The target is a rhodanese-related sulfurtransferase from Actinomycetes.

Target sequence: MTTTTSTTPSTSSTDFDTTATEPSAPTVPLVPPAIAGAAVAGGALLVDVRSAGYREKHGELPQAVVVDKPTAAEVVPTLAATDAPVVVICGSEAGSTPVVEALAAIGYTALVHVAGGYPAWKAAGLPTTPGTEDSTDTRAEGAA

Starting binder: DYPSEFSIEELKENIRFLEKELEMLREKMRRYRNDPRAFRYYRDSYRFFLRLLRFFRRELRRKLRSQ

In silico complex, binder last:
Amino acid sequence: MTTTTSTTPSTSSTDFDTTATEPSAPTVPLVPPAIAGAAVAGGALLVDVRSAGYREKHGELPQAVVVDKPTAAEVVPTLAATDAPVVVICGSEAGSTPVVEALAAIGYTALVHVAGGYPAWKAAGLPTTPGTEDSTDTRAEGAA
Amino acid sequence: DYPSEFSIEELKENIRFLEKELEMLREKMRRYRNDPRAFRYYRDSYRFFLRLLRFFRRELRRKLRSQ
């Protein structure tokens, strides 16, 4: 034989594991805030997984249902069927990624999260209510 | 009100994003046509993004007519 094939299975044993019988949980798209906002305006469930402290400081999303990250896969199915459109938003893409991965794994097919997270949503001028940082920033600086 | 205030340039940029996403989803549907779960996922995602594309195209047409 040409060589030992000892290097062939150098892949971690779990990467090709068929116990993950569902390759149907692909990477969930990150979409620009304008597209996420249009989805929500069209009736998509907006799921806000930011902490309470983050929301108090940075502002609320008046269109959103607040859901804790650890329980999102349990709570979201009580709010929307798996074929219903869902937008997930956190303070960052990293924050929303595990949530959308969990939702995709349980069958959500019209599922996105927001490129740049809440900061990008707010910078795009989409609906928010002010946080405590806005009271000090806007009034003192804008004068307008 | 929302998103009635997008500029023509913003609408075109979002349309391009959606067209690129739909092109990718068509490729995925073709690639996974022998995997019913993956195929259904990409087909349903395609329908969702197509609805968004139609929305942005309508808004662009409306704004162009009002110029």

All structures and binding outcomes here are computed predictions, not laboratory measurements.

## Round 1: Y41F + D44N

On the binder's second helix, Y41 rests against target P26 and T109, and D44 against T109. The two replacements are predicted to make the binder stickier, and this becomes the working design.

The pose shifts. F41 also reaches target V28, P29 and Y108, while N44 hydrogen-bonds to T109. Binder R40 and Y42 gain hydrogen bonds to the backbone of target G107 and T27, respectively. Shedding a hydroxyl and a charge may suit this largely nonpolar patch, though neither replacement is tested alone.

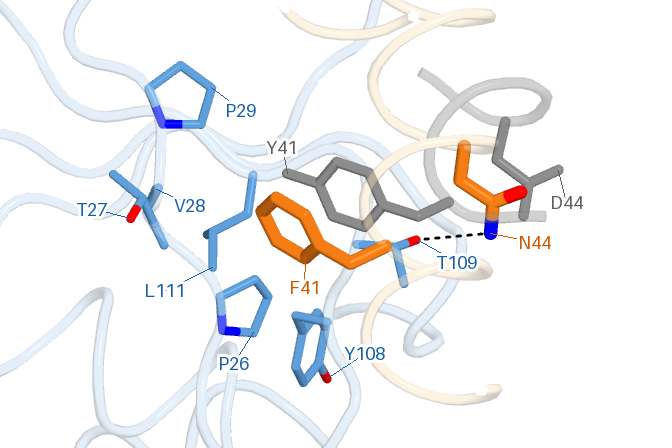
Y41F + D44N near target P26, V28, P29, Y108 and T109, with old side chains gray, new ones orange and target residues blue. Dashes in these pictures mark polar contacts in a single prediction; the description keeps to bonds found in a majority of the models.

## Round 2: Y32L + R33L + D35P + F55L

Binder Y32 and R33 have no lasting target contact, loop residue D35 grazes target E22 and P23, and F55 lies against target A38. The model reports greatly impaired binding.

No reliable pose emerges. Proline might distort the turn between the helices, but any of the replacements could contribute.

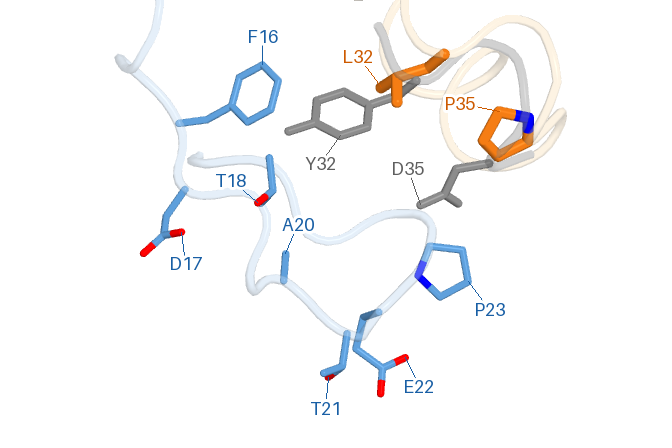
D35P + Y32L beside target T21, E22 and P23.

## Round 3: K28V + R31I + Y42L + N44S

Binder K28 and R31, on the first helix, do not engage the target. Y42 contacts target P26 and T27, and N44 bonds to T109. Against the working design, the predicted hold is far looser.

The model cannot place this variant with confidence. Leucine lacks tyrosine's ring and hydroxyl, and the β-branched valine and isoleucine may weaken the helix.

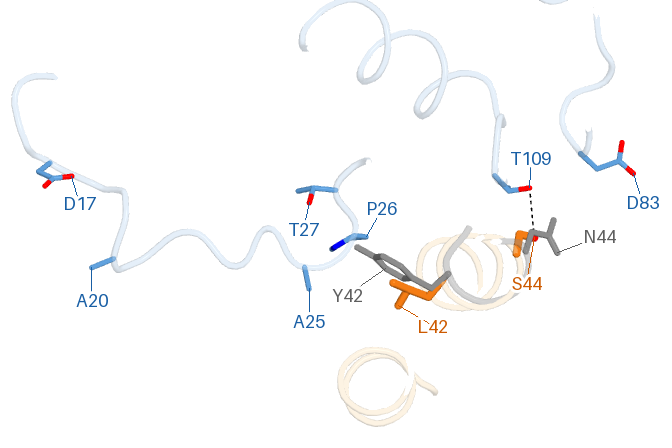
N44S + Y42L near target P26, T27 and T109.

## Round 4: E9A + E21H

In the first helix, E9 is clear of the target and E21 only brushes target P29. The variant is computed to be less sticky.

H21 settles against P29, and binder F56 gains target A34. However, R40 loses target G107 and T109, and F41 loses V28. These losses on the second helix may outweigh the gains.

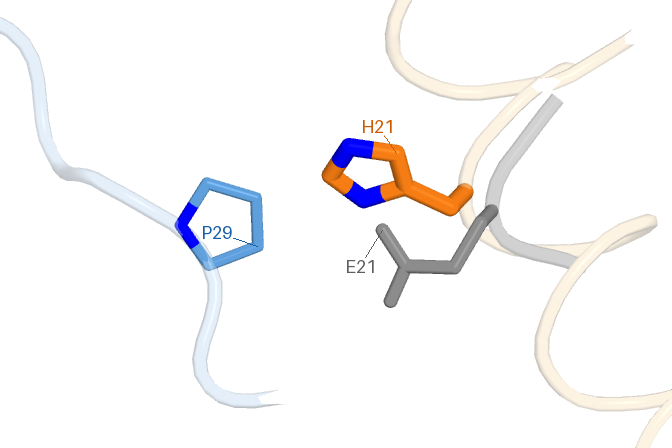
E21H beside target P29.

## Round 5: R51Q + F55S

Late in the second helix, R51 skims target P85 and F55 leans on target A38. Modelled binding is essentially unaltered, so the working design stays.

Neither new side chain keeps a contact, suggesting that both positions are peripheral.

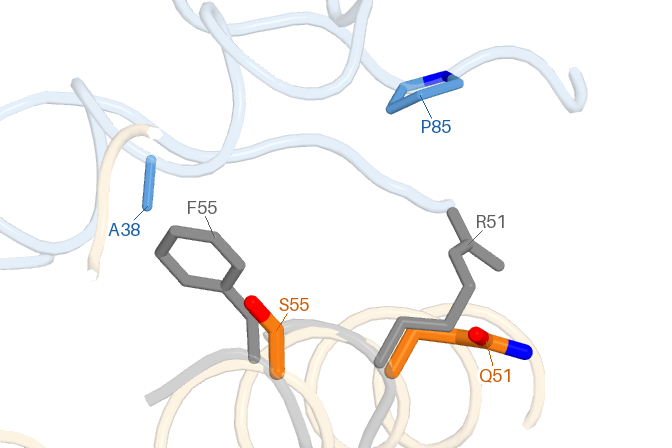
F55S + R51Q near target A38 and P85.

## Round 6: F17Y + R30K

In the first helix, F17 covers target V31, P32 and I35, while R30 has no stable partner. The expected hold is neither firmer nor looser, and the pair is not kept.

Y17 retains P32 and I35 and trades V31 for a hydrogen bond to the target's L30 backbone. Binder D35 also bonds to target S24. New hydrogen bonds may do little more than repay the cost of displacing water.

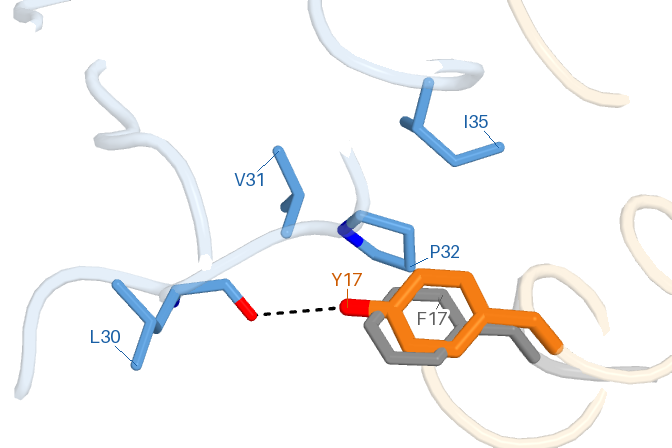
F17Y among target L30, V31, P32 and I35.

## Round 7: L18F + Y32F + R40Q + F48L

Binder L18 meets target I35, Y32 has no regular contact, R40 engages target G107 and T109, and F48 spans target A39, P85 and A110. Together the replacements make the binder much less sticky in the model.

There is no dependable pose to inspect. Crowding at 18 or losing the broad ring at 48 could explain this, but the effects cannot be separated.

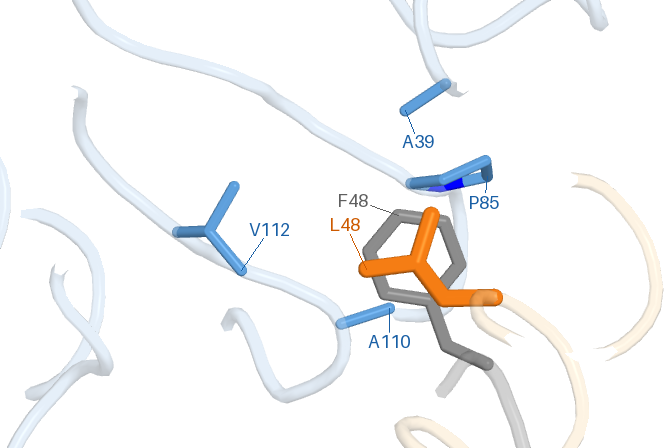
F48L near target A39, P85, A110 and V112.

## Round 8: N14R + R31V

Binder N14 sits against target I35, while R31 makes no persistent contact. The prediction is severely impaired binding.

The binder adopts a different pose, with R14 against target G42. A long, charged side chain may fit poorly beside I35, although V31 could also unsettle the binder's helix.

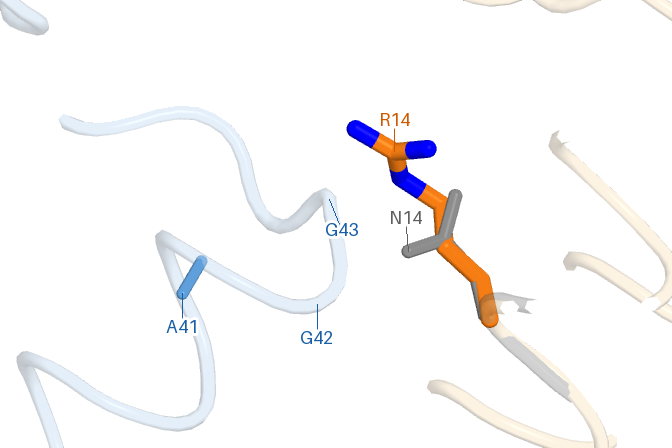
N14R near target A41, G42 and G43, with the old binder superimposed on the new pose.

## Round 9: F41L + N44S

Binder F41 spans target P26, V28, P29, Y108 and T109, and N44 bonds to T109. The computed hold is much looser than the working design's.

S44 preserves the hydrogen bond, but L41 reaches only P26 and T109. The pose shifts, and binder Y2 loses its packing on target G37, A38 and L126. Leucine is probably too small to bridge the patch that phenylalanine covers.

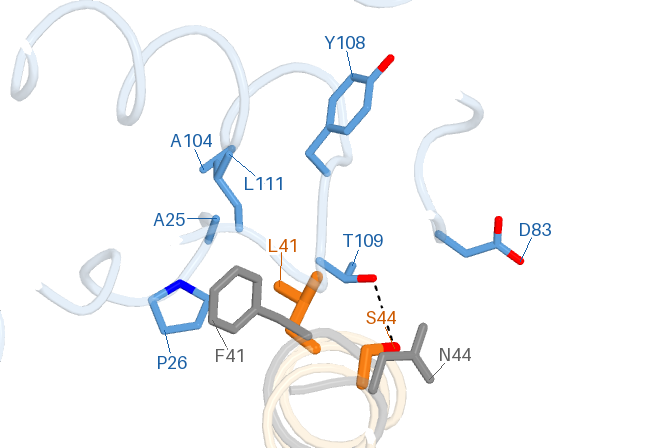
F41L + N44S near target P26, Y108 and T109.

## Round 10: F6E + L52F

F6, in the binder's opening loop, touches target A34, and L52 lies across target A38 and A39. The modelled binder is far less sticky.

E6 hardly reaches A34, and F52 keeps only A39. Binder R40 and F55 also lose contacts. Glutamate offers little to an alanine surface, and a bulkier residue at 52 may hold the helices apart.

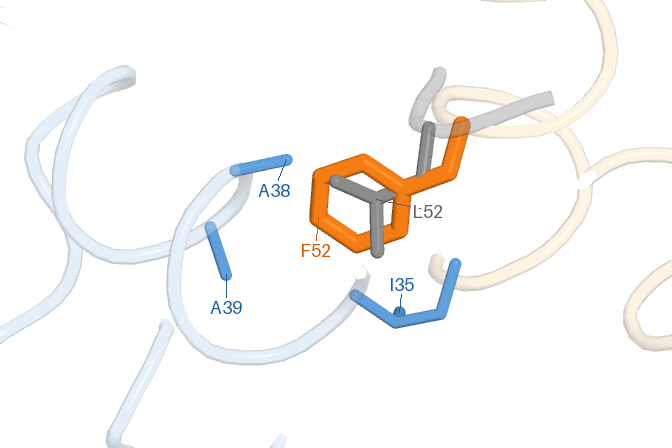
L52F against target I35, A38 and A39.

## Round 11: Y32K + R37K + F48H + F56S

Binder Y32 has no fixed partner, and R37 bonds to the target's A105 backbone. F48 covers target A39, P85 and A110, and F56 covers I35 and A38. The model predicts sharply impaired binding.

H48 loses A39, while K37 and S56 have no lasting contacts. Binder S45 gains a bond to the target's T109 backbone, but R40 loses its bond to G107. Exchanging two hydrophobic rings for polar groups is the likeliest cost.

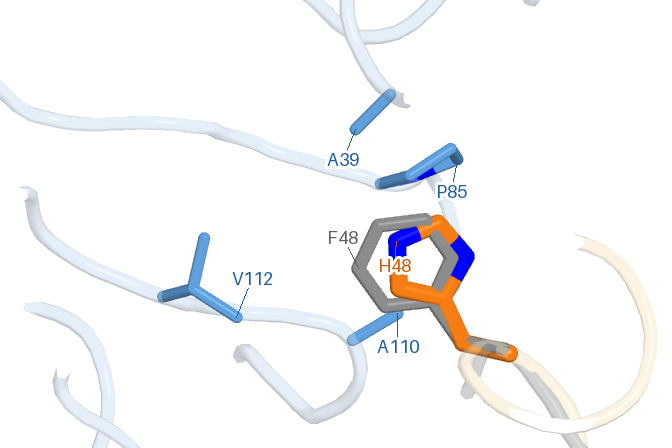
F48H near target A39, P85, A110 and V112.

## Round 12: Y2R + Y32F

Binder Y2 bonds to the backbone of target A34 and A38 and nestles against G37, A38 and L126. Y32 remains unengaged. The predicted hold is about as firm as before, and the working design stands.

Neither new residue stays in contact. Despite its many partners, Y2 seems dispensable, perhaps because it sits on a flexible chain end.

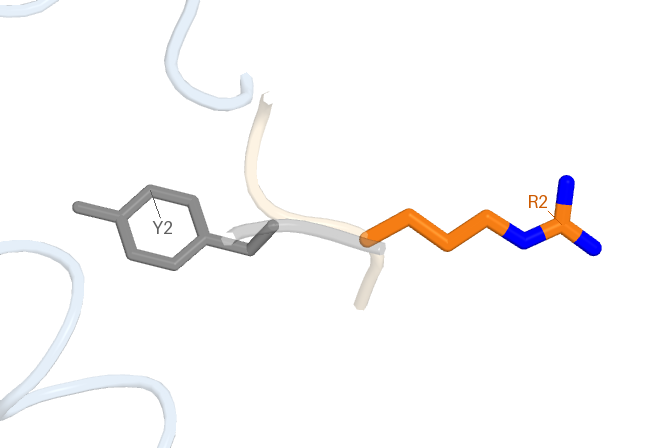
Y2R, with the old binder superimposed on the new pose and no target residue near enough to draw.

## Round 13: N14H + R31K

Binder N14 touches target I35, and R31 has no consistent partner. The variant is predicted to be no more or less sticky and is set aside.

H14 keeps I35 and adds target A34, while binder Y2 loses target L126. A compact polar ring appears to fit at 14 without adding an advantage.

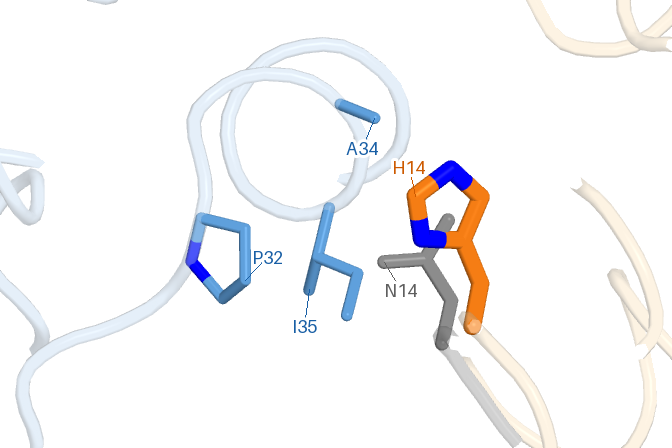
N14H beside target P32, A34 and I35.

## Round 14: P3L + E5Q + L18I + A38M

Of these binder residues, only L18 holds a contact, with target I35. P3 and E5 lie in the opening loop, and A38 lies early in the second helix. Computed binding improves, and all four replacements enter the working design.

M38 reaches target A25 and P26, and I18 keeps I35. L3 and Q5 graze target A38 and L126, respectively, while binder F55 loses target A38. Methionine's added nonpolar reach is a plausible source of the gain, though it is not isolated.

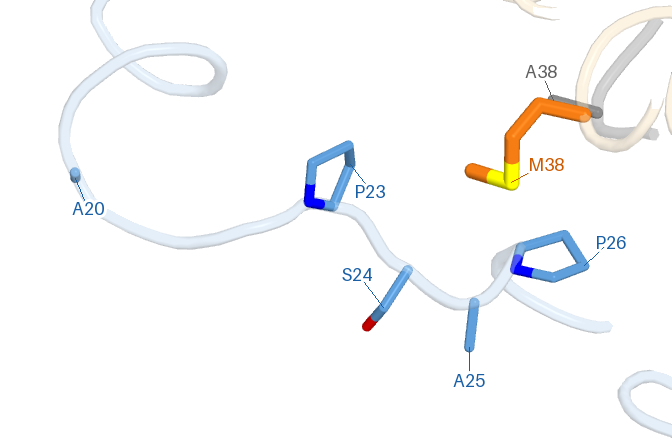
A38M near target S24, A25 and P26.

## Round 15: R37K + N44Q

Binder R37 now just brushes target S24, while N44 bonds to T109. Relative to the new working design, the modelled hold is no firmer or looser, so neither replacement is kept.

K37 bonds to the target's A105 backbone. Q44 touches T109 without a hydrogen bond, and R40 loses its bond to G107. These polar links seem individually negotiable.

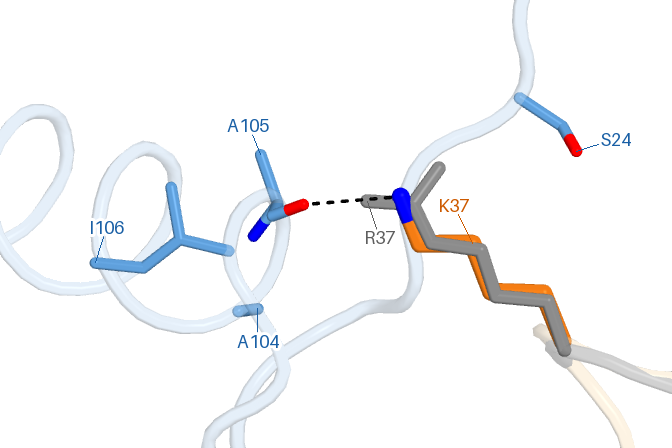
R37K near target S24, A104 and A105.

## Round 16: Y2Q + L3W + F17L + F49K

Binder Y2 contacts target A34, G37, A38, A41 and L126, and L3 skims A38. F17 covers target V31, P32 and I35, and F49 covers P29, V31 and V112. The binder is predicted to become far less sticky.

W3 takes over Y2's packing, but L17 and K49 make only glancing contacts. Gains around the opening loop apparently cannot offset losing both rings around target V31, especially with a charge introduced there.

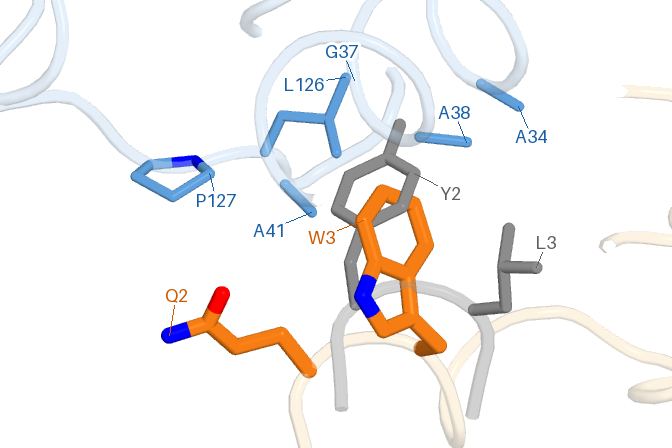
Y2Q + L3W near target G37, A38, A41 and L126, with the old binder superimposed on the new pose.

## Round 17: E21R + Y32M + R40K + Y42F

Binder E21 and Y32 lightly touch target P29 and P23, respectively. R40 bonds to target G107 and touches T109, while Y42 bonds to T27 and rests on P26. The model indicates impaired binding.

R21 lies against P29, but K40 disengages, and F42 keeps P26 without the hydrogen bond. Binder M38 loses target A25, and F41 loses V28 and P29. Removing both backbone bonds may loosen this region, or R21 may compete with F41 for P29.

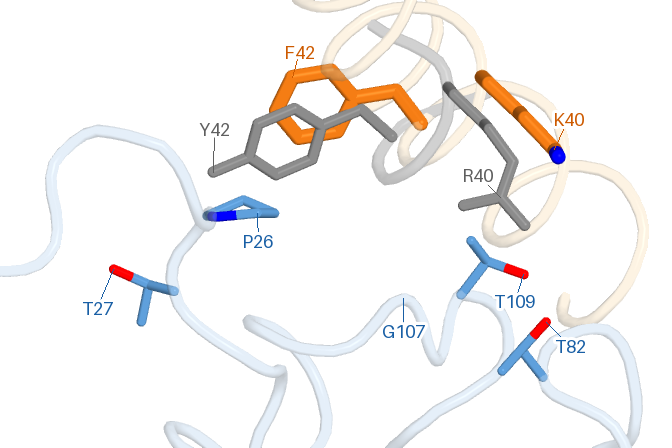
Y42F + R40K near target P26, T27, G107 and T109.

## What the predictions favor

The best design is the one from round 14, carrying P3L + E5Q + L18I + A38M + Y41F + D44N. Its interface is modelled with confidence, and its predicted binding is far better than the starting binder's.

Final binder: DYLSQFSIEELKENIRFIEKELEMLREKMRRYRNDPRMFRFYRNSYRFFLRLLRFFRRELRRKLRSQ

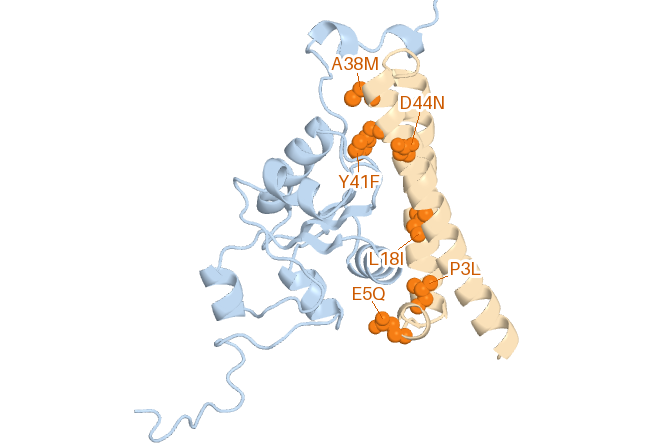
The final complex, with the target pale blue, the binder pale orange and side chains that differ from the start as orange spheres.

The predictions favor broad hydrophobic coverage, chiefly from the binder's second helix. Phenylalanine at 41 bridges target P26, V28, P29, A104, Y108 and T109, with M38 extending the contact to A25. F48 covers target A39, P85 and A110. F49 and an aromatic residue at 17 flank target V31. I18, L52 and F56 supply nonpolar packing along target I35, A38 and A39, where position 14 accepts asparagine or histidine.

Around that core, the model favors a neutral amide at 44, with R40 and Y42 reaching the target's backbone. Extra hydrogen bonds do not guarantee a gain, and binder positions 2, 51 and 55 tolerate polar replacements.

Avoid shrinking the central rings or making them polar, enlarging L52, or placing histidine or arginine at 21 or arginine at 14. Each accompanies weaker predicted binding, though always alongside other replacements.